Designing a minibinder for a secreted protein from Actinocatenispora comari

The target is a secreted protein/lipoprotein from Actinocatenispora comari.

Target sequence: MKPASPATMTATLTLAVLTAVVLTGCSSPRSDASAPQRSTRAPGPTPSLNVRAAAERDALAAYRGMWRAFVHAASTSNANDPLLTKYATSDALHTIQSALTKDRRQHRVAKGRVSTHPIVLSARPGTRPSQITLRDCADDSHWLTYHENGGLVDDQPGGKHSVTAIVEDRHGWKVTAFAAHEVGTCT

Starting minibinder: MELTPEKQKKMLKALKKGDALQQALIILELFFMLRQAEDPEQRKIIKELLDELEYIAKHSDNN

Co-folded model of the target and the binder:
């Protein structure tokens, strides 16, 4: 039972002259005409620079996304960060997750950034690529490991790595493998 | 791309530092080399090093 409200005291004597206002709320007709048009066959696909350019753009975005996801996940050593599987798969994903798991067990995090400027080296097949190879000079000199309590772990400084990456269309473009060569292999 | 003795020495030295993220970069490079390697002897050497480094990276507590 609800507590009694204060008494309603509005005695309003009104003689309202109605003017019916017709609000024509158009209720939606349920006509989803999804009748299939009779279409005998789509024309065969024409290879185009637009298809390749889109694949290259998406591969570059996946590569940059993978580095951002790695840095983001490492900031809390979260191997289950969903951004990782958005941009990486296969050996790339597995190894990243294993490293984050080790850091979490050791109560370590990594913070900072990795600077990237990737370029496309090749696309396979050339007309409708499912695999893009990238090159980069990635700089991790500002990506540092800390104890969770905030103290810096004294490890080798980072720097510039020559990177070759393979990005594949696996239900979305994802980095499947990359090689970041030792510091000093690019400028 | 080949795994030279000099590169192998550098990878083992980096493992001694115990930095999980730097070890991950080394392991990733080895996986990439394995995908590219055609010479069976190179593939064997890369696989053996990869197994050793992955074991050490997963079980290392020393930093």
């Amino acid at each position: 039972m609800k507590p009694a409200s204060p008494a309603t005291m509005t005695a309003t004597l009104t003689l309202a002259v109605l003017t019916a206002v017709v609000l024509t709320g158009c209720s939606s007709p349920r006509s989803d005409a999804s009748a299939p048009q009779r279409s005998t066959r789509a024309p065969g696909p024409t290879p185009s620079l637009n298809v390749r350019a889109a694949a290259e753009r998406d591969a570059l975005a996946a590569y940059r996304g993978m580095w951002r996801a790695f840095v983001h996940a490492a900031s809390t050593s979260n191997a289950n960060d969903p951004l990782l599987t958005k941009y990486a798969t296969s050996d790339a994903l597995h190894t990243i997750q294993s490293a984050l798991t080790k850091d979490r067990r050791q109560h370590r995090v990594a913070k900072g950034r990795v600077s990237t400027h990737p370029i496309v080296l090749s696309a396979r097949p050339g007309t409708r690529p499912s695999q893009i190879t990238l090159r980069d000079c990635a700089d991790d000199s500002h990506w540092l490991t800390y104890h969770e309590n905030g103290g810096l772990v004294d490890d080798q400084p980072g720097g510039k790595h020559s990177v070759t990456a393979i990005v594949e269309d696996r239900h979305g473009w994802k980095v499947t493998a990359f090689a970041a060569h030792e510091v000093g292999t690019c400028t | 791309m080949e795994l030279t003795p000099e590169k192998q020495k550098k990878m083992l030295k980096a493992l001694k530092k115990g930095d999980a993220l730097q070890q991950a970069l080394i392991i990733l490079e080895l996986f990439f080399m394995l995908r590219q390697a055609e010479d069976p002897e190179q593939r064997k050497i890369i696989k053996e090093l990869l197994d050793e480094l992955e074991y050490i990276a997963k079980h290392s507590d020393n930093n």

Every structure and binding outcome here is a prediction, with no measured affinity behind it.

How does A20→E, in the binder's second helix, compare with the starting design? Result: it ranks far lower. A20 rests against the target's K102, whereas the glutamate variant has no reliable predicted placement. Pairing an acid with lysine looks attractive, but there may be too little room.

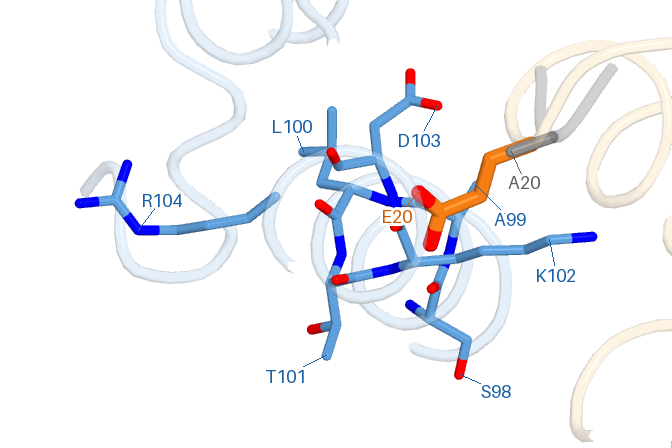
A20→E overlaid on the starting pose near target A99, K102 and D103, with the old side chain gray, the new one orange and target residues blue. In every panel, a dashed line is a polar contact in that particular model; the text counts only contacts that most of the models share.

What does S60→T do in the binder's tail? Result: the variant ranks far higher and becomes the current lead. S60 only grazes the target's K102, while T60 forms a backbone hydrogen bond to it. The binder shifts, and its A20 now also meets target A99. Since the new bond uses the backbone, threonine's branched side chain may help by shaping the tail.

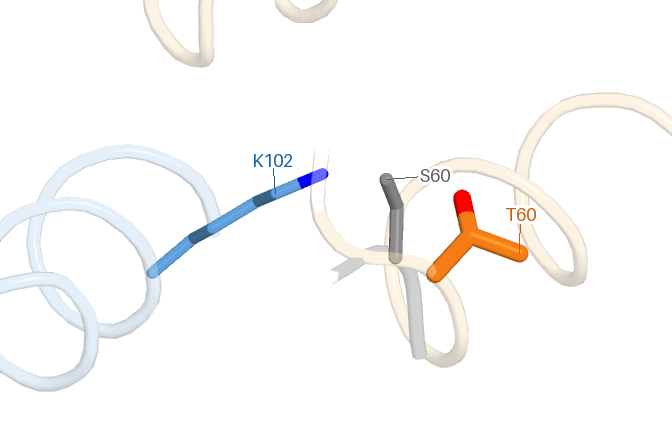
S60→T beside target K102.

What about N62→T, further along the tail? Result: it ranks far lower than the current lead. The backbone hydrogen bond from N62 to the target's R108 disappears, and T62 finds no lasting partner. Binder T60 also loses its bond to target K102. Asparagine readily adopts turn conformations that threonine resists, which could explain the wider disruption.

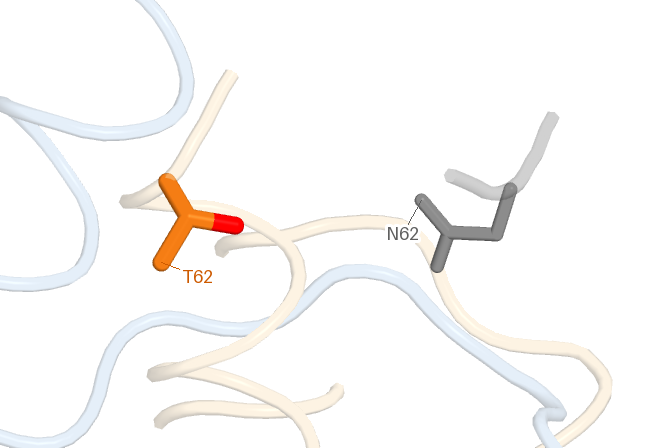
N62→T with the earlier binder overlaid on the new pose and no target residue close enough to draw.

How does A20→Q fare? Result: this variant falls far lower in the ranking. Alanine fits against the target's A99 and K102, but glutamine leaves the binder without a dependable pose. Charged and neutral replacements have now both fared badly, pointing to size as the likely problem.

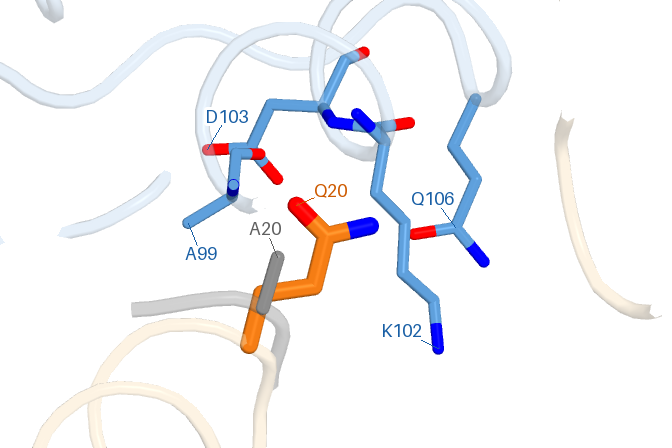
A20→Q overlaid on the earlier pose near target A99, K102, D103 and Q106.

What happens with L25→D/K58→E, in the second and third helices? Result: the pair ranks far lower. In the current lead, L25 lies against the target's A180, and K58 just brushes target S98 and R105. The variant cannot be placed with confidence. Putting a charge into a hydrophobic contact is a plausible cause, but neither change is tested alone.

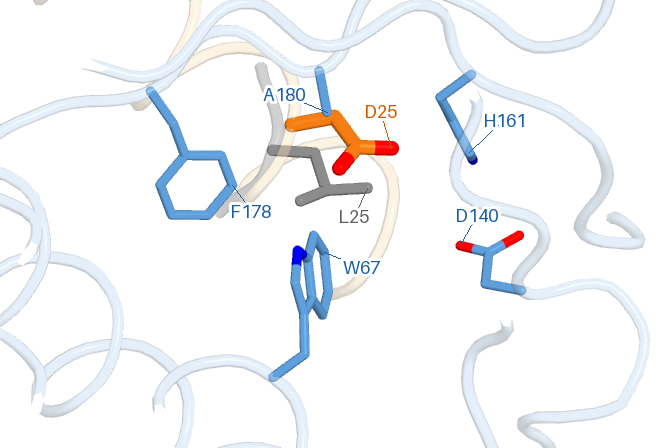
L25→D overlaid on the earlier pose near target W67, D140, F178 and A180.

Where does E29→F, in the second helix, land? Result: far lower than the current lead. E29 leans on the target's A179 and H181 and hydrogen-bonds to the histidine. Phenylalanine keeps the packing but cannot make that bond, suggesting that covering this surface is not enough.

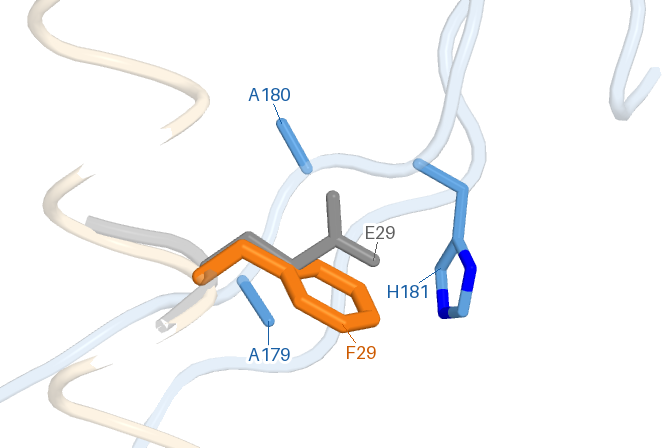
E29→F beside target A179, A180 and H181.

How about F32→V, one helical turn on? Result: it ranks far lower. F32 spreads across a patch of the target's strands formed by T164, I166, A177, F178 and A179. With valine, no convincing pose emerges. The small side chain probably leaves much of the patch uncovered, and it is also less suited to a helix.

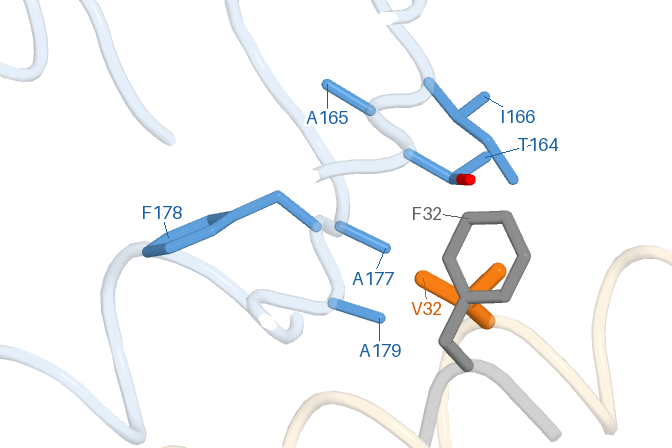
F32→V at target T164, I166, A177, F178 and A179.

What comes of E29→L? Result: the ranking is far lower. Glutamate's packing against target A179 and H181, and its hydrogen bond to H181, give way to an uncertain placement of the whole binder. Like phenylalanine, leucine has no polar tip, which this position appears to need.

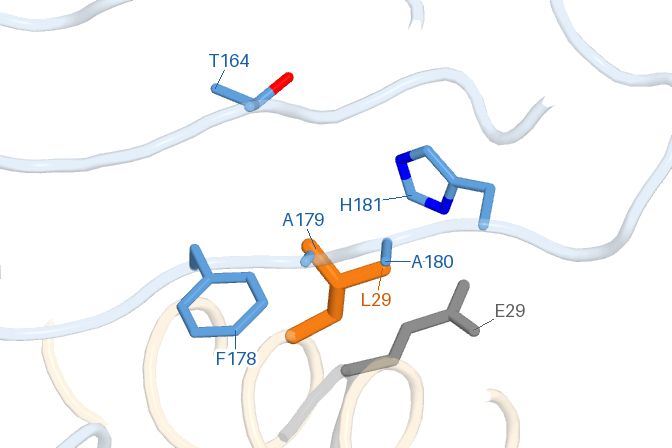
E29→L overlaid on the earlier pose near target A179, A180 and H181.

How does D19→Y, in the loop before the second helix, compare? Result: the variant ranks far lower. D19 hydrogen-bonds to the target's T145 and sits against the like-charged target D155. Tyrosine removes that possible repulsion, yet yields no trustworthy pose. Its ring may be too bulky, or a short polar residue may better support the start of the helix.

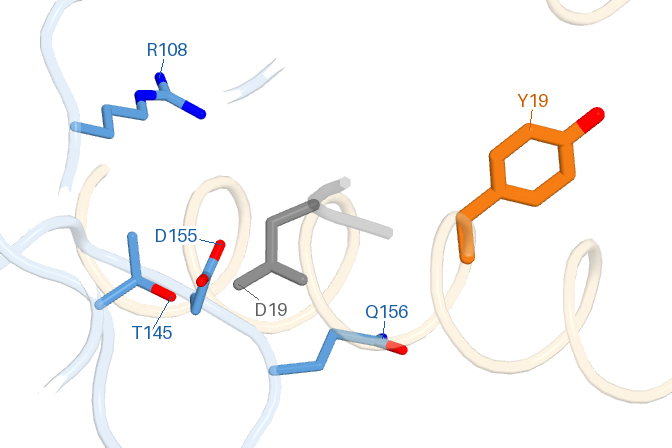
D19→Y overlaid on the earlier pose near target R108, T145, D155 and Q156.

What is the effect of F32→L? Result: it ranks far lower. Leucine still reaches the target's T164, I166, F178 and A179, but loses A177. Together with the valine variant, this suggests that hydrophobicity alone is insufficient and that the broad, flat ring matters.

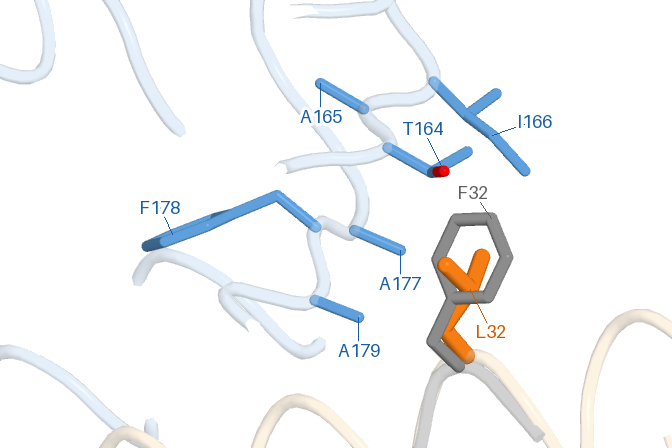
F32→L at target T164, I166, A177, F178 and A179.

Where does E29→T/K58→T stand? Result: far lower than the current lead. T29 stays against the target's A179 and hydrogen-bonds to the backbone of target A180, but gives up glutamate's contact with H181. Binder position 58 loses its faint touch on target S98 and R105. Threonine may be too short at position 29, though the paired changes prevent assigning blame.

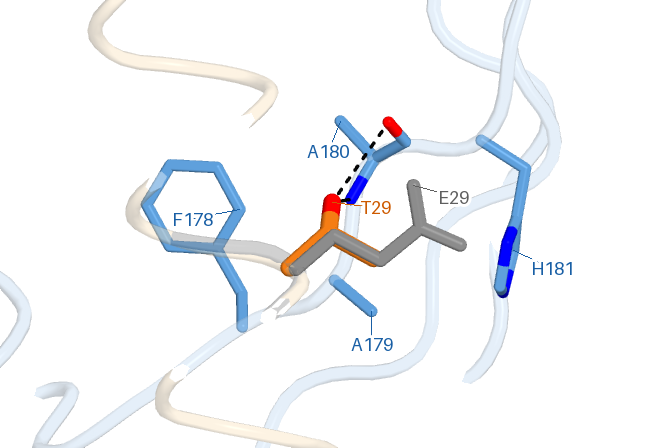
E29→T beside target A179, A180 and H181.

What does E29→R bring? Result: it ranks higher and takes over as the current lead. Arginine gives up glutamate's hydrogen bond to the target's H181 but still lies against that residue, while bonding to the backbone of A180 and forming a salt bridge with E182. Elsewhere, binder K10 loses its bridge to E182, and binder R35 gains one to target D91. Arginine's length and positive tip seem to suit a site bordered by an acid.

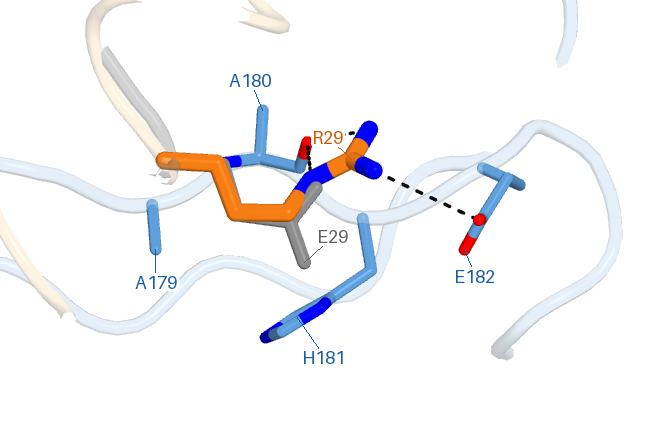
E29→R beside target A179, A180, H181 and E182.

How does D19→N/F31→K fare? Result: the pair ranks higher, and both changes enter the current lead. N19 only skims the target's T145, where aspartate made a hydrogen bond. In the second helix, K31 keeps phenylalanine's packing against target D91 and adds a hydrogen bond to target T95.

Other contacts rearrange. Binder L25 reaches target F178, and binder N62 gains a backbone hydrogen bond to target Q106. Meanwhile, the binder's A20 leaves A99, its R29 loses the bond to A180, and its R35 loses a salt bridge to E168. Removing an acid near target D155 and placing a base near D91 both make chemical sense, but neither change can be credited alone.

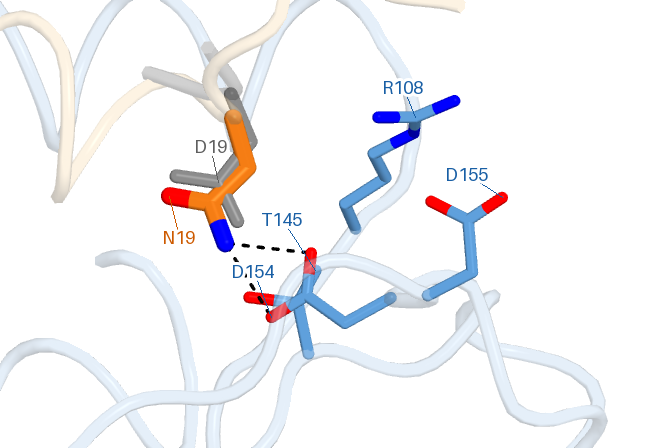
D19→N near target R108, T145, D154 and D155.

What happens with R29→Q? Result: it ranks about level with the current lead, which keeps arginine. Both side chains lie against the target's A179 and H181, with glutamine trading the E182 salt bridge for a hydrogen bond to H181. Positive charge therefore seems optional, provided the side chain is long enough and has a polar tip.

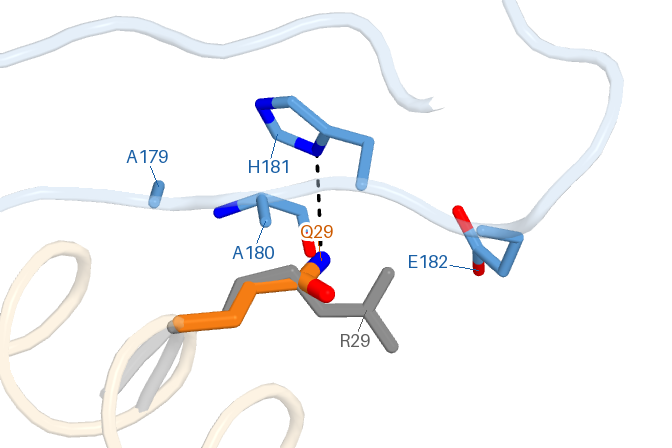
R29→Q beside target A179, A180, H181 and E182.

How does R35→K, further along the second helix, compare? Result: the ranking is essentially unchanged, and R35 stays. Arginine hydrogen-bonds to the target's S90, forms a salt bridge with D91 and rests on A177. Lysine retains only the A177 contact, so those polar links may add little, perhaps because water competes for them.

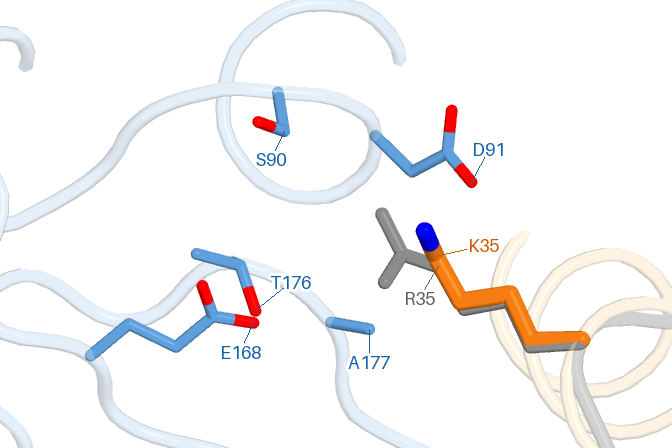
R35→K near target S90, D91, E168, T176 and A177.

The best design overall carries D19→N/E29→R/F31→K/S60→T. It ranks far higher than the starting design, and its interface is predicted with confidence.

Final sequence: MELTPEKQKKMLKALKKGNALQQALIILRLKFMLRQAEDPEQRKIIKELLDELEYIAKHTDNN

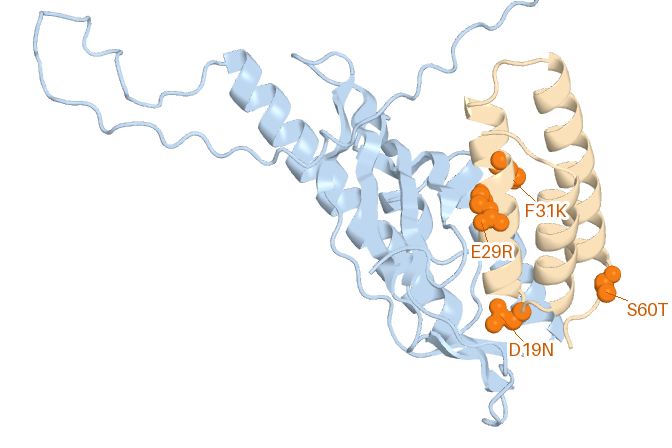
The final complex, with the target pale blue, the binder pale orange and side chains that differ from the start as orange spheres.

The predictions favor a binder whose second helix carries most of the interface. Position 32 needs phenylalanine's broad ring over the target's patch around I166 and F178, and position 20 needs to stay small beside target K102. Further packing comes from binder L21 on target F70 and W143, L25 on F178 and A180, and I27 and L28 on T95, although none of these is tested alone.

Around that core, the predictions favor a long polar side chain at binder position 29, with arginine or glutamine reaching target H181. Asparagine at 19 and lysine at 31 are favored as a pair, while 35 accepts arginine or lysine. The tail does best with T60 and N62, whose backbones bond to target K102 and Q106. Changes to avoid are larger residues at 20, smaller hydrophobic ones at 32, nonpolar ones at 29, tyrosine at 19, threonine at 62, and the combinations L25→D/K58→E and E29→T/K58→T.